The target was a CBS domain-containing protein.

Target sequence: MYGNPPLVGDVMTRKVVALTPDAAFKDIVRAMRQWKVSALPVLEDGNKVVGIVSEADLLLKEQFRGGDPLRSLPRARSADEAPVPQPDRLSDLAKIGAVTAEELMTTPAVTVPENTPVAQAARIMAHARIKRLPVVGDNRTLLGIVSRSDLLRVFERNDEDIAQEIRHKVVAHLFPAPLEPIRVQVRDGVVHLTGRVRNTALVPVAAWLAYGVWGVVDVDCALTGPPRHQELDPGFAEEPTTRSGGAKNTV

Starting binder sequence: LNLDHVDVYIEDENVYDPYDTDDNVKYRRMKFLFGGGRMSVVYKKDDEEKHLRTVRRMFGDKISIYDV

Every structure and effect described here came from a computational prediction of the interface, and none was measured.

## Trial 1: K44Y and D46N

The predicted effect of the binder substitutions K44Y and D46N was much weaker binding than in the starting design, which remained the baseline. K44 had hydrogen-bonded to the backbone of target P226, and D46 had formed a salt bridge with target R228. Each also sat near a like charge, target R196 and E231 respectively, but relieving that repulsion was apparently not enough, and the variant could not be placed reliably.

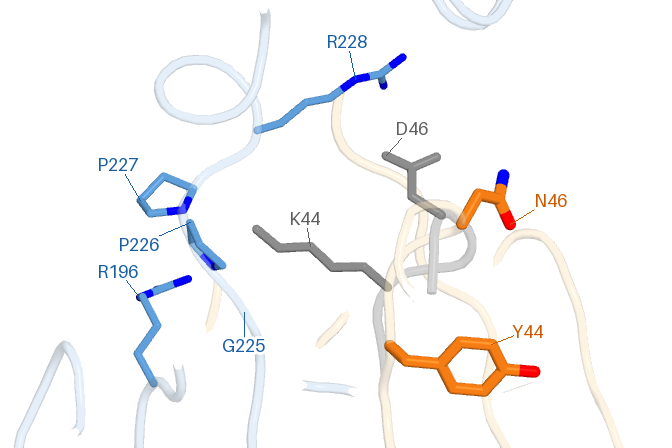
K44Y and D46N overlaid on the baseline pose near target R196, P226 and R228, with old side chains gray, new ones orange and target residues blue. Throughout, dashed lines are the polar contacts of just the one model drawn; the description keeps to bonds found in a majority of the models.

## Trial 2: N24E and T54M

Variant N24E/T54M was modelled as a severely compromised binder and was dropped. The backbone of N24 had hydrogen-bonded to target R228, while T54, in the binder's helix, had bonded to the backbone of target A201 and rested against P204. A long methionine may have crowded that spot, though no dependable pose emerged to show it.

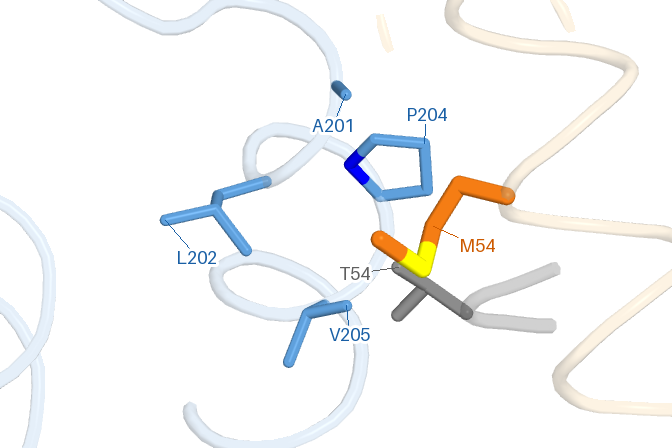
T54M beside target A201, P204 and V205.

## Trial 3: D20E and D23P

D20E with D23P was a probable large improvement and became the baseline. Like the aspartate before it, E20 lay against target P227 and hydrogen-bonded to the backbone of R228. Binder position 23 made no lasting contact in either form, so these contacts did not explain the gain. The pose shifted, perhaps because glutamate reached farther or proline stiffened the loop.

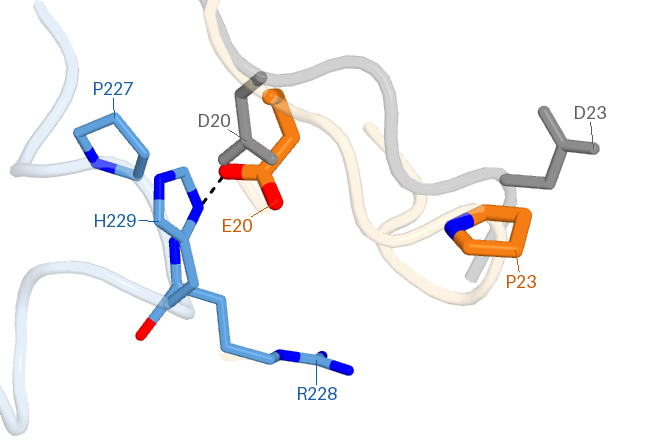
D20E and D23P near target P227, R228 and H229.

## Trial 4: D46Q and F59Y

D46Q and F59Y were expected to weaken binding sharply, and neither was kept. In the binder's helix, D46 had paired with target R228 and F59 had packed against target W208. The variant's position was uncertain. Glutamine lacked the charge for a salt bridge, and tyrosine added a polar hydroxyl at a nonpolar contact, so either could have been responsible.

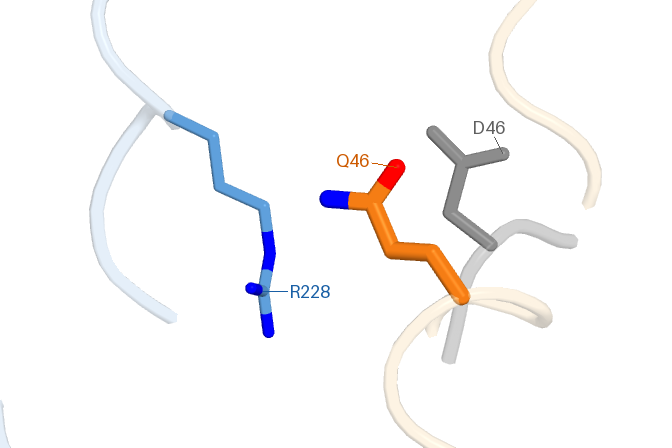
D46Q beside target R228.

## Trial 5: S40F and F59L

Variant S40F/F59L behaved in prediction as a far poorer binder with no settled pose, leaving the baseline unchanged. S40 had joined a binder strand to a target strand through backbone hydrogen bonds with V219 and C221, and had also bonded to target D220. Phenylalanine replaced its hydroxyl with a ring that may have obstructed this pairing, while L59 offered target W208 no aromatic partner.

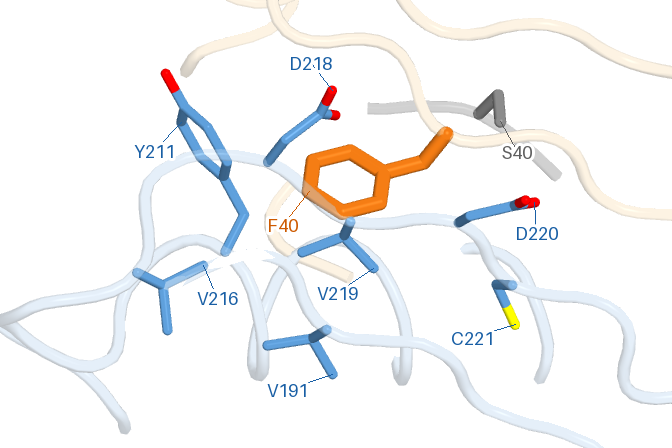
S40F overlaid on the baseline pose near target V219, D220 and C221.

## Trial 6: V25D and H51E

V25D with H51E was a probable major impairment and was set aside. V25 had leaned on target R228, while H51 had covered target T200 and P204 and hydrogen-bonded to the backbone of T200. No trustworthy pose resulted. Carboxylates plausibly suited these packing roles poorly, and glutamate would normally be unable to donate a hydrogen bond as histidine can.

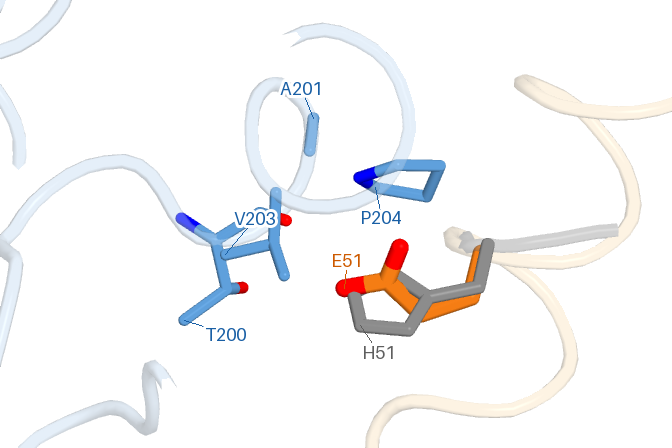
H51E overlaid on the baseline pose near target T200 and P204.

## Trial 7: M39R and D46G

The computed result of M39R and D46G was far weaker binding, so the baseline stood. From its strand, M39 had nestled among target A207, W208, Y211 and V219. Arginine brought a charge to that hydrophobic patch, while glycine removed the salt bridge to target R228 and may have loosened the binder's helix. The variant's placement was unresolved.

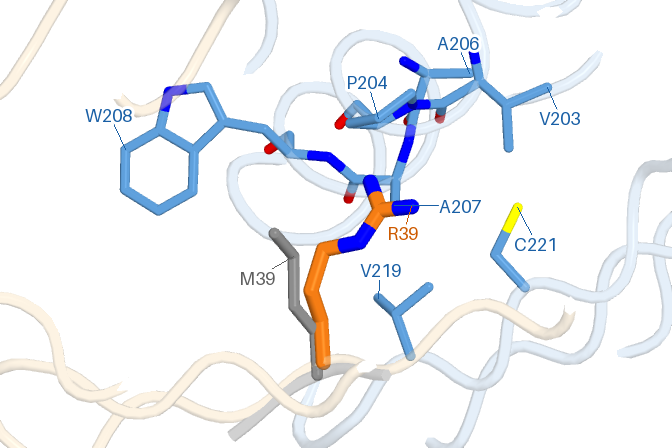
M39R overlaid on the baseline pose near target A207, W208 and V219.

## Trial 8: M39T and V42I

Variant M39T/V42I was computed to be a badly weakened binder without a clear pose, and was discarded. Threonine was probably too short and polar to fill the space M39 had occupied. V42 had paired backbones with target C221 and touched A222. Isoleucine could in principle do both, but its effect was not separated from that of M39T.

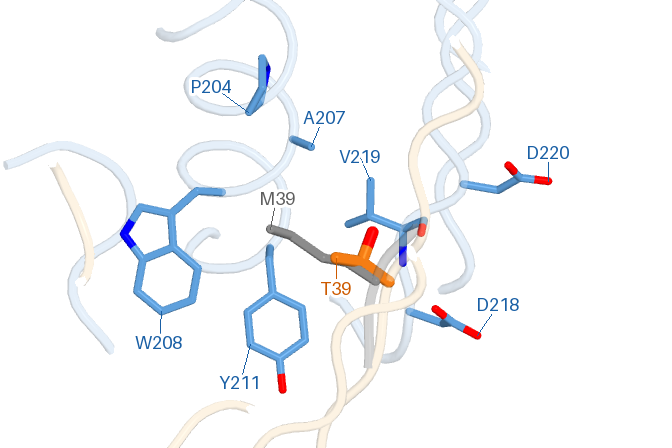
M39T overlaid on the baseline pose near target A207, W208, Y211 and V219.

## Trial 9: R29H and D47P

R29H with D47P amounted to a probable severe loss and was not carried forward. R29 had formed a salt bridge with target D220, and D47 had rested on target T200. Proline may have distorted the binder's helix, but without a reliable pose its share could not be distinguished from that of histidine.

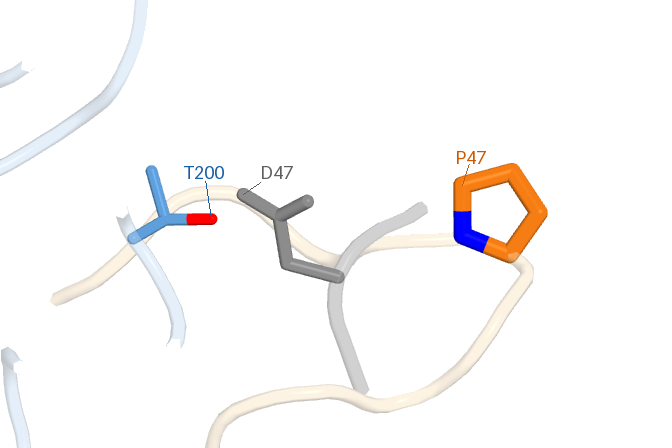
D47P overlaid on the baseline pose beside target T200.

## Trial 10: K26R and V42T

K26R and V42T were predicted to strengthen binding, and both entered the baseline. T42, similar in shape to valine, kept the backbone bond to target C221 and the packing against A222. Binder loop position 26 had no persistent contact before or after, leaving the gain unexplained. The pose moved and binder R29 lost its salt bridge to target D220, suggesting that this pairing was dispensable.

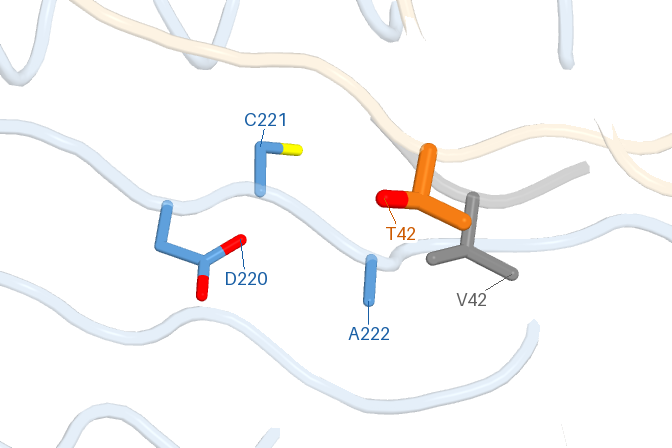
V42T beside target D220, C221 and A222.

## Trial 11: R29P and F34L

Variant R29P/F34L was modelled as a greatly impaired binder and was rejected. R29 by now only grazed target D220, whereas F34 lay against target W208 and Y211. The variant found no convincing pose. Proline may have disrupted the binder strand carrying both positions, or leucine may have fitted the two aromatic rings less well.

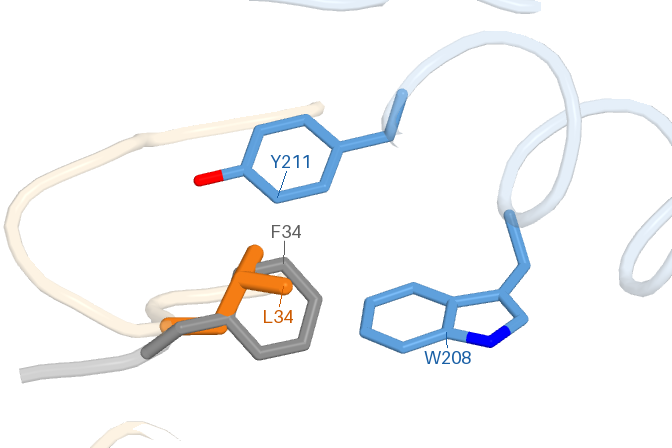
F34L overlaid on the baseline pose near target W208 and Y211.

## Trial 12: L3V and E11R

L3V with E11R was a probable improvement and became the new baseline. The smaller V3 still packed against target W208, as leucine had. E11R reversed a charge on a binder strand, but neither residue engaged the target consistently. The contacts therefore gave no clear reason for the gain.

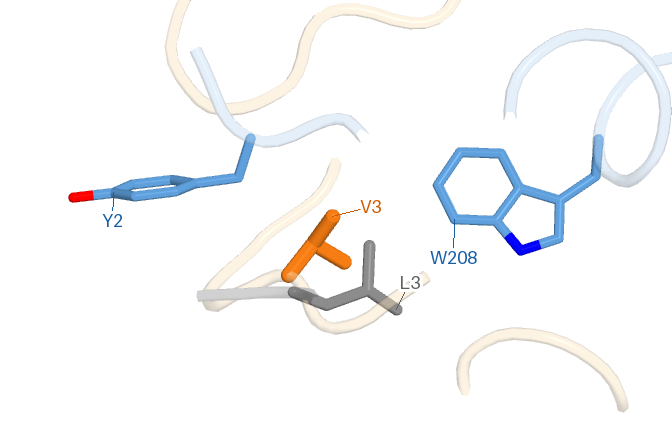
L3V near target Y2 and W208.

## Trial 13: L1R and D47Q

The expected effect of L1R and D47Q was weaker binding, and the baseline was retained. L1 had packed against target W208, Y211 and G212. R1 kept the Y211 packing and added hydrogen bonds to target Y211 and the V216 backbone, but left W208. Q47 preserved the contacts with target T200. Elsewhere, binder D22 lost its packing and D46 its salt bridge with target R228, so the new bonds apparently fell short of compensating.

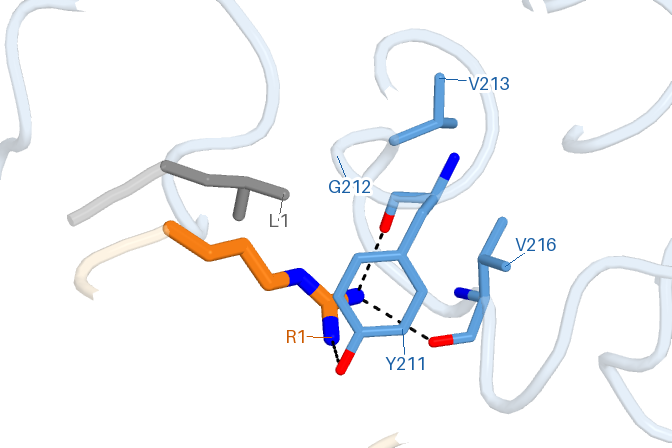
L1R near target Y211, G212 and V216, with the old binder overlaid on the new pose.

## Trial 14: D4F and D17Q

Variant D4F/D17Q behaved in prediction as a heavily compromised binder and was dropped. Binder position 4 had no stable contact either way, while neutral Q17 gave up the salt bridge to target R196. As the pose shifted, binder M39 and D46 gained some packing, but L1 and V3 left target W208 and E20 left target P227. The lost bridge may have been an anchor.

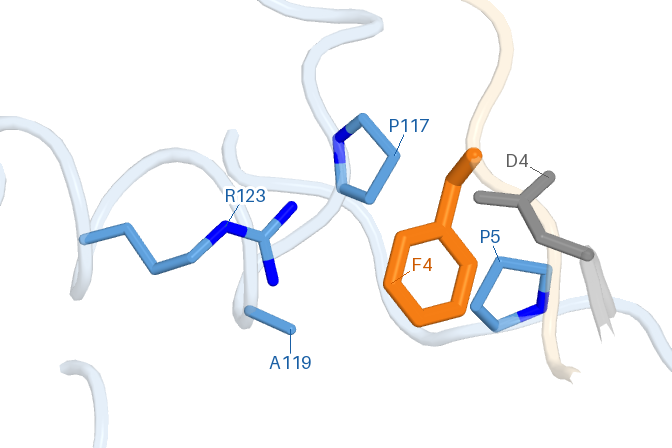
D4F with target P5, P117, A119 and R123, with the old binder overlaid on the new pose.

## Trial 15: L1Q and D46Y

L1Q with D46Y was a probable large setback and was not adopted. Neither new residue held a contact, which cost the hydrophobic packing of L1 and the salt bridge to target R228. The binder also moved, separating its D17 from target R196 and its E20 from target P227 and R228. The damage thus seemed to spread beyond the substituted sites.

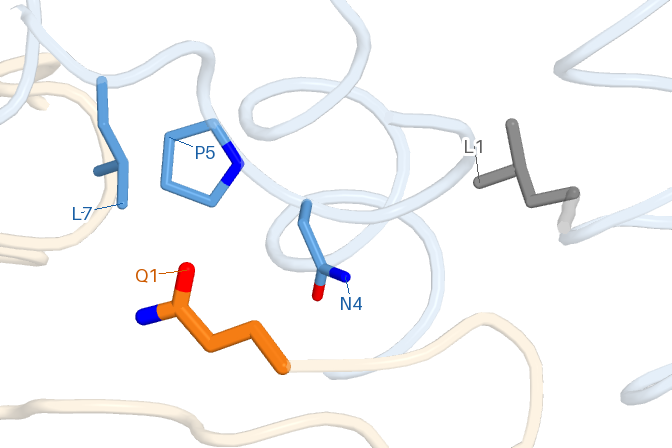
L1Q with target N4, P5 and L7, with the old binder overlaid on the new pose.

## Trial 16: L1A and F59D

L1A and F59D were predicted to make binding much weaker, so the baseline held. Both original residues had packed against target W208. Alanine offered little surface and aspartate brought a charge, which probably eroded the nonpolar cover around that ring, although the variant's pose was too uncertain to tell.

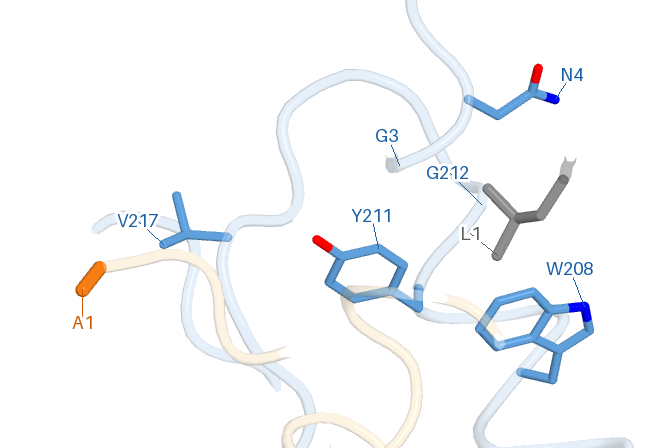
L1A overlaid on the baseline pose near target W208, Y211 and G212.

## Trial 17: D17N and K44M

Variant D17N/K44M was computed to be a poorer binder and was passed over. N17 lost the salt bridge to target R196. M44 removed a like charge near that arginine and packed against target T224, but surrendered the hydrogen bond to the P226 backbone. Binder E20 and D22 also lost contacts with the target's P227–R228 loop, and these losses seemingly outweighed any relief.

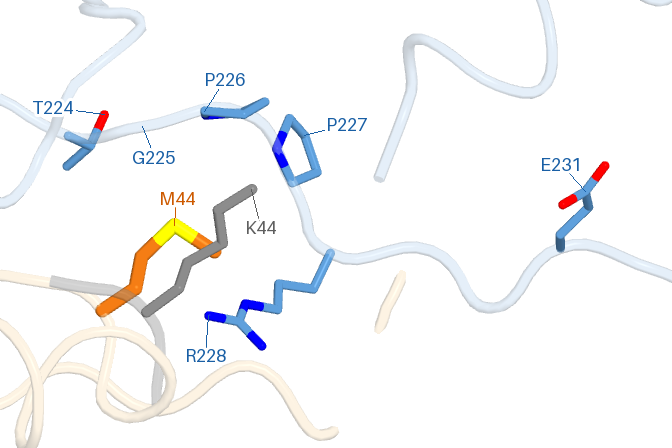
K44M near target T224, P226 and R228.

## Trial 18: T54V and D67E

T54V with D67E was a probable wash, and the baseline stayed. V54 traded threonine's hydrogen bond to the backbone of target A201 for packing against that residue, and still touched P204. Binder position 67 remained without a steady partner. Binder H51 lost its bond to the target T200 backbone, while binder Y19 gained packing against target E180. A compact shape may have mattered more than a hydroxyl at position 54.

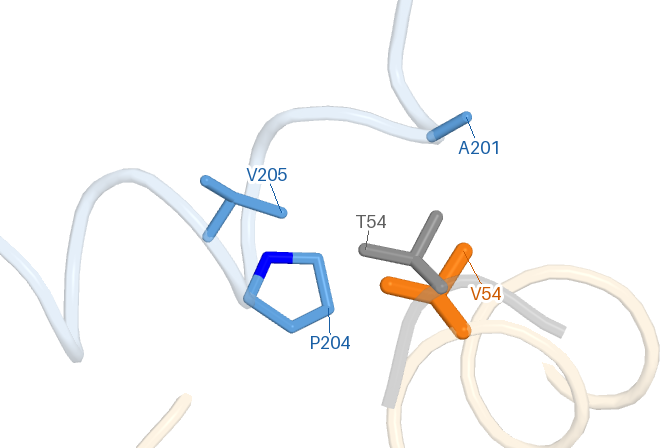
T54V beside target A201, P204 and V205.

## What the predictions favored

The best design carried L3V, E11R, D20E, D23P, K26R and V42T. It had a confidently modelled interface and was predicted to bind far better than the start, though the substitutions came in pairs and none could be credited alone.

Final binder sequence: LNVDHVDVYIRDENVYDPYETDPNVRYRRMKFLFGGGRMSVTYKKDDEEKHLRTVRRMFGDKISIYDV

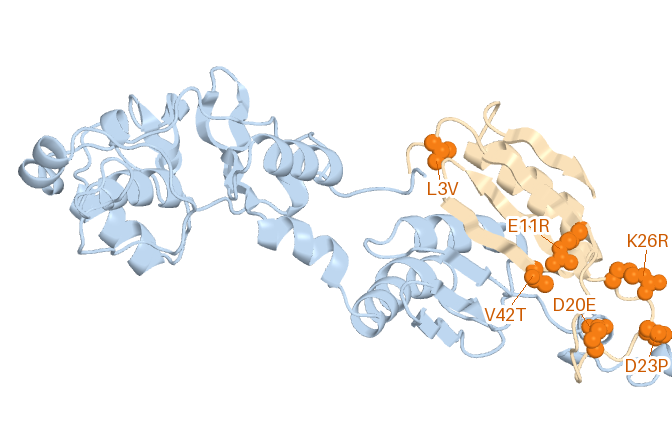
The final complex, with the target pale blue, the binder pale orange and side chains differing from the start as orange spheres.

The predictions favored hydrophobic side chains around target W208 and Y211, supplied by binder L1, V3, F34, M39, M58 and F59. They also favored small strand residues, S40 and T42, whose backbones paired with the target strand at V219 and C221. Against the target helix at T200 and P204, they supported histidine at binder position 51 and a compact threonine or valine at 54.

Among polar contacts, the preferred designs kept binder D17 and D46 opposite target R196 and R228, with E20 and K44 bonding to the target's loop backbone. The changes to avoid, judging from paired substitutions, were neutralizing those aspartates, shrinking or charging binder positions 1, 39 and 59, adding bulk at 40, and placing proline in the contacting strands or helix.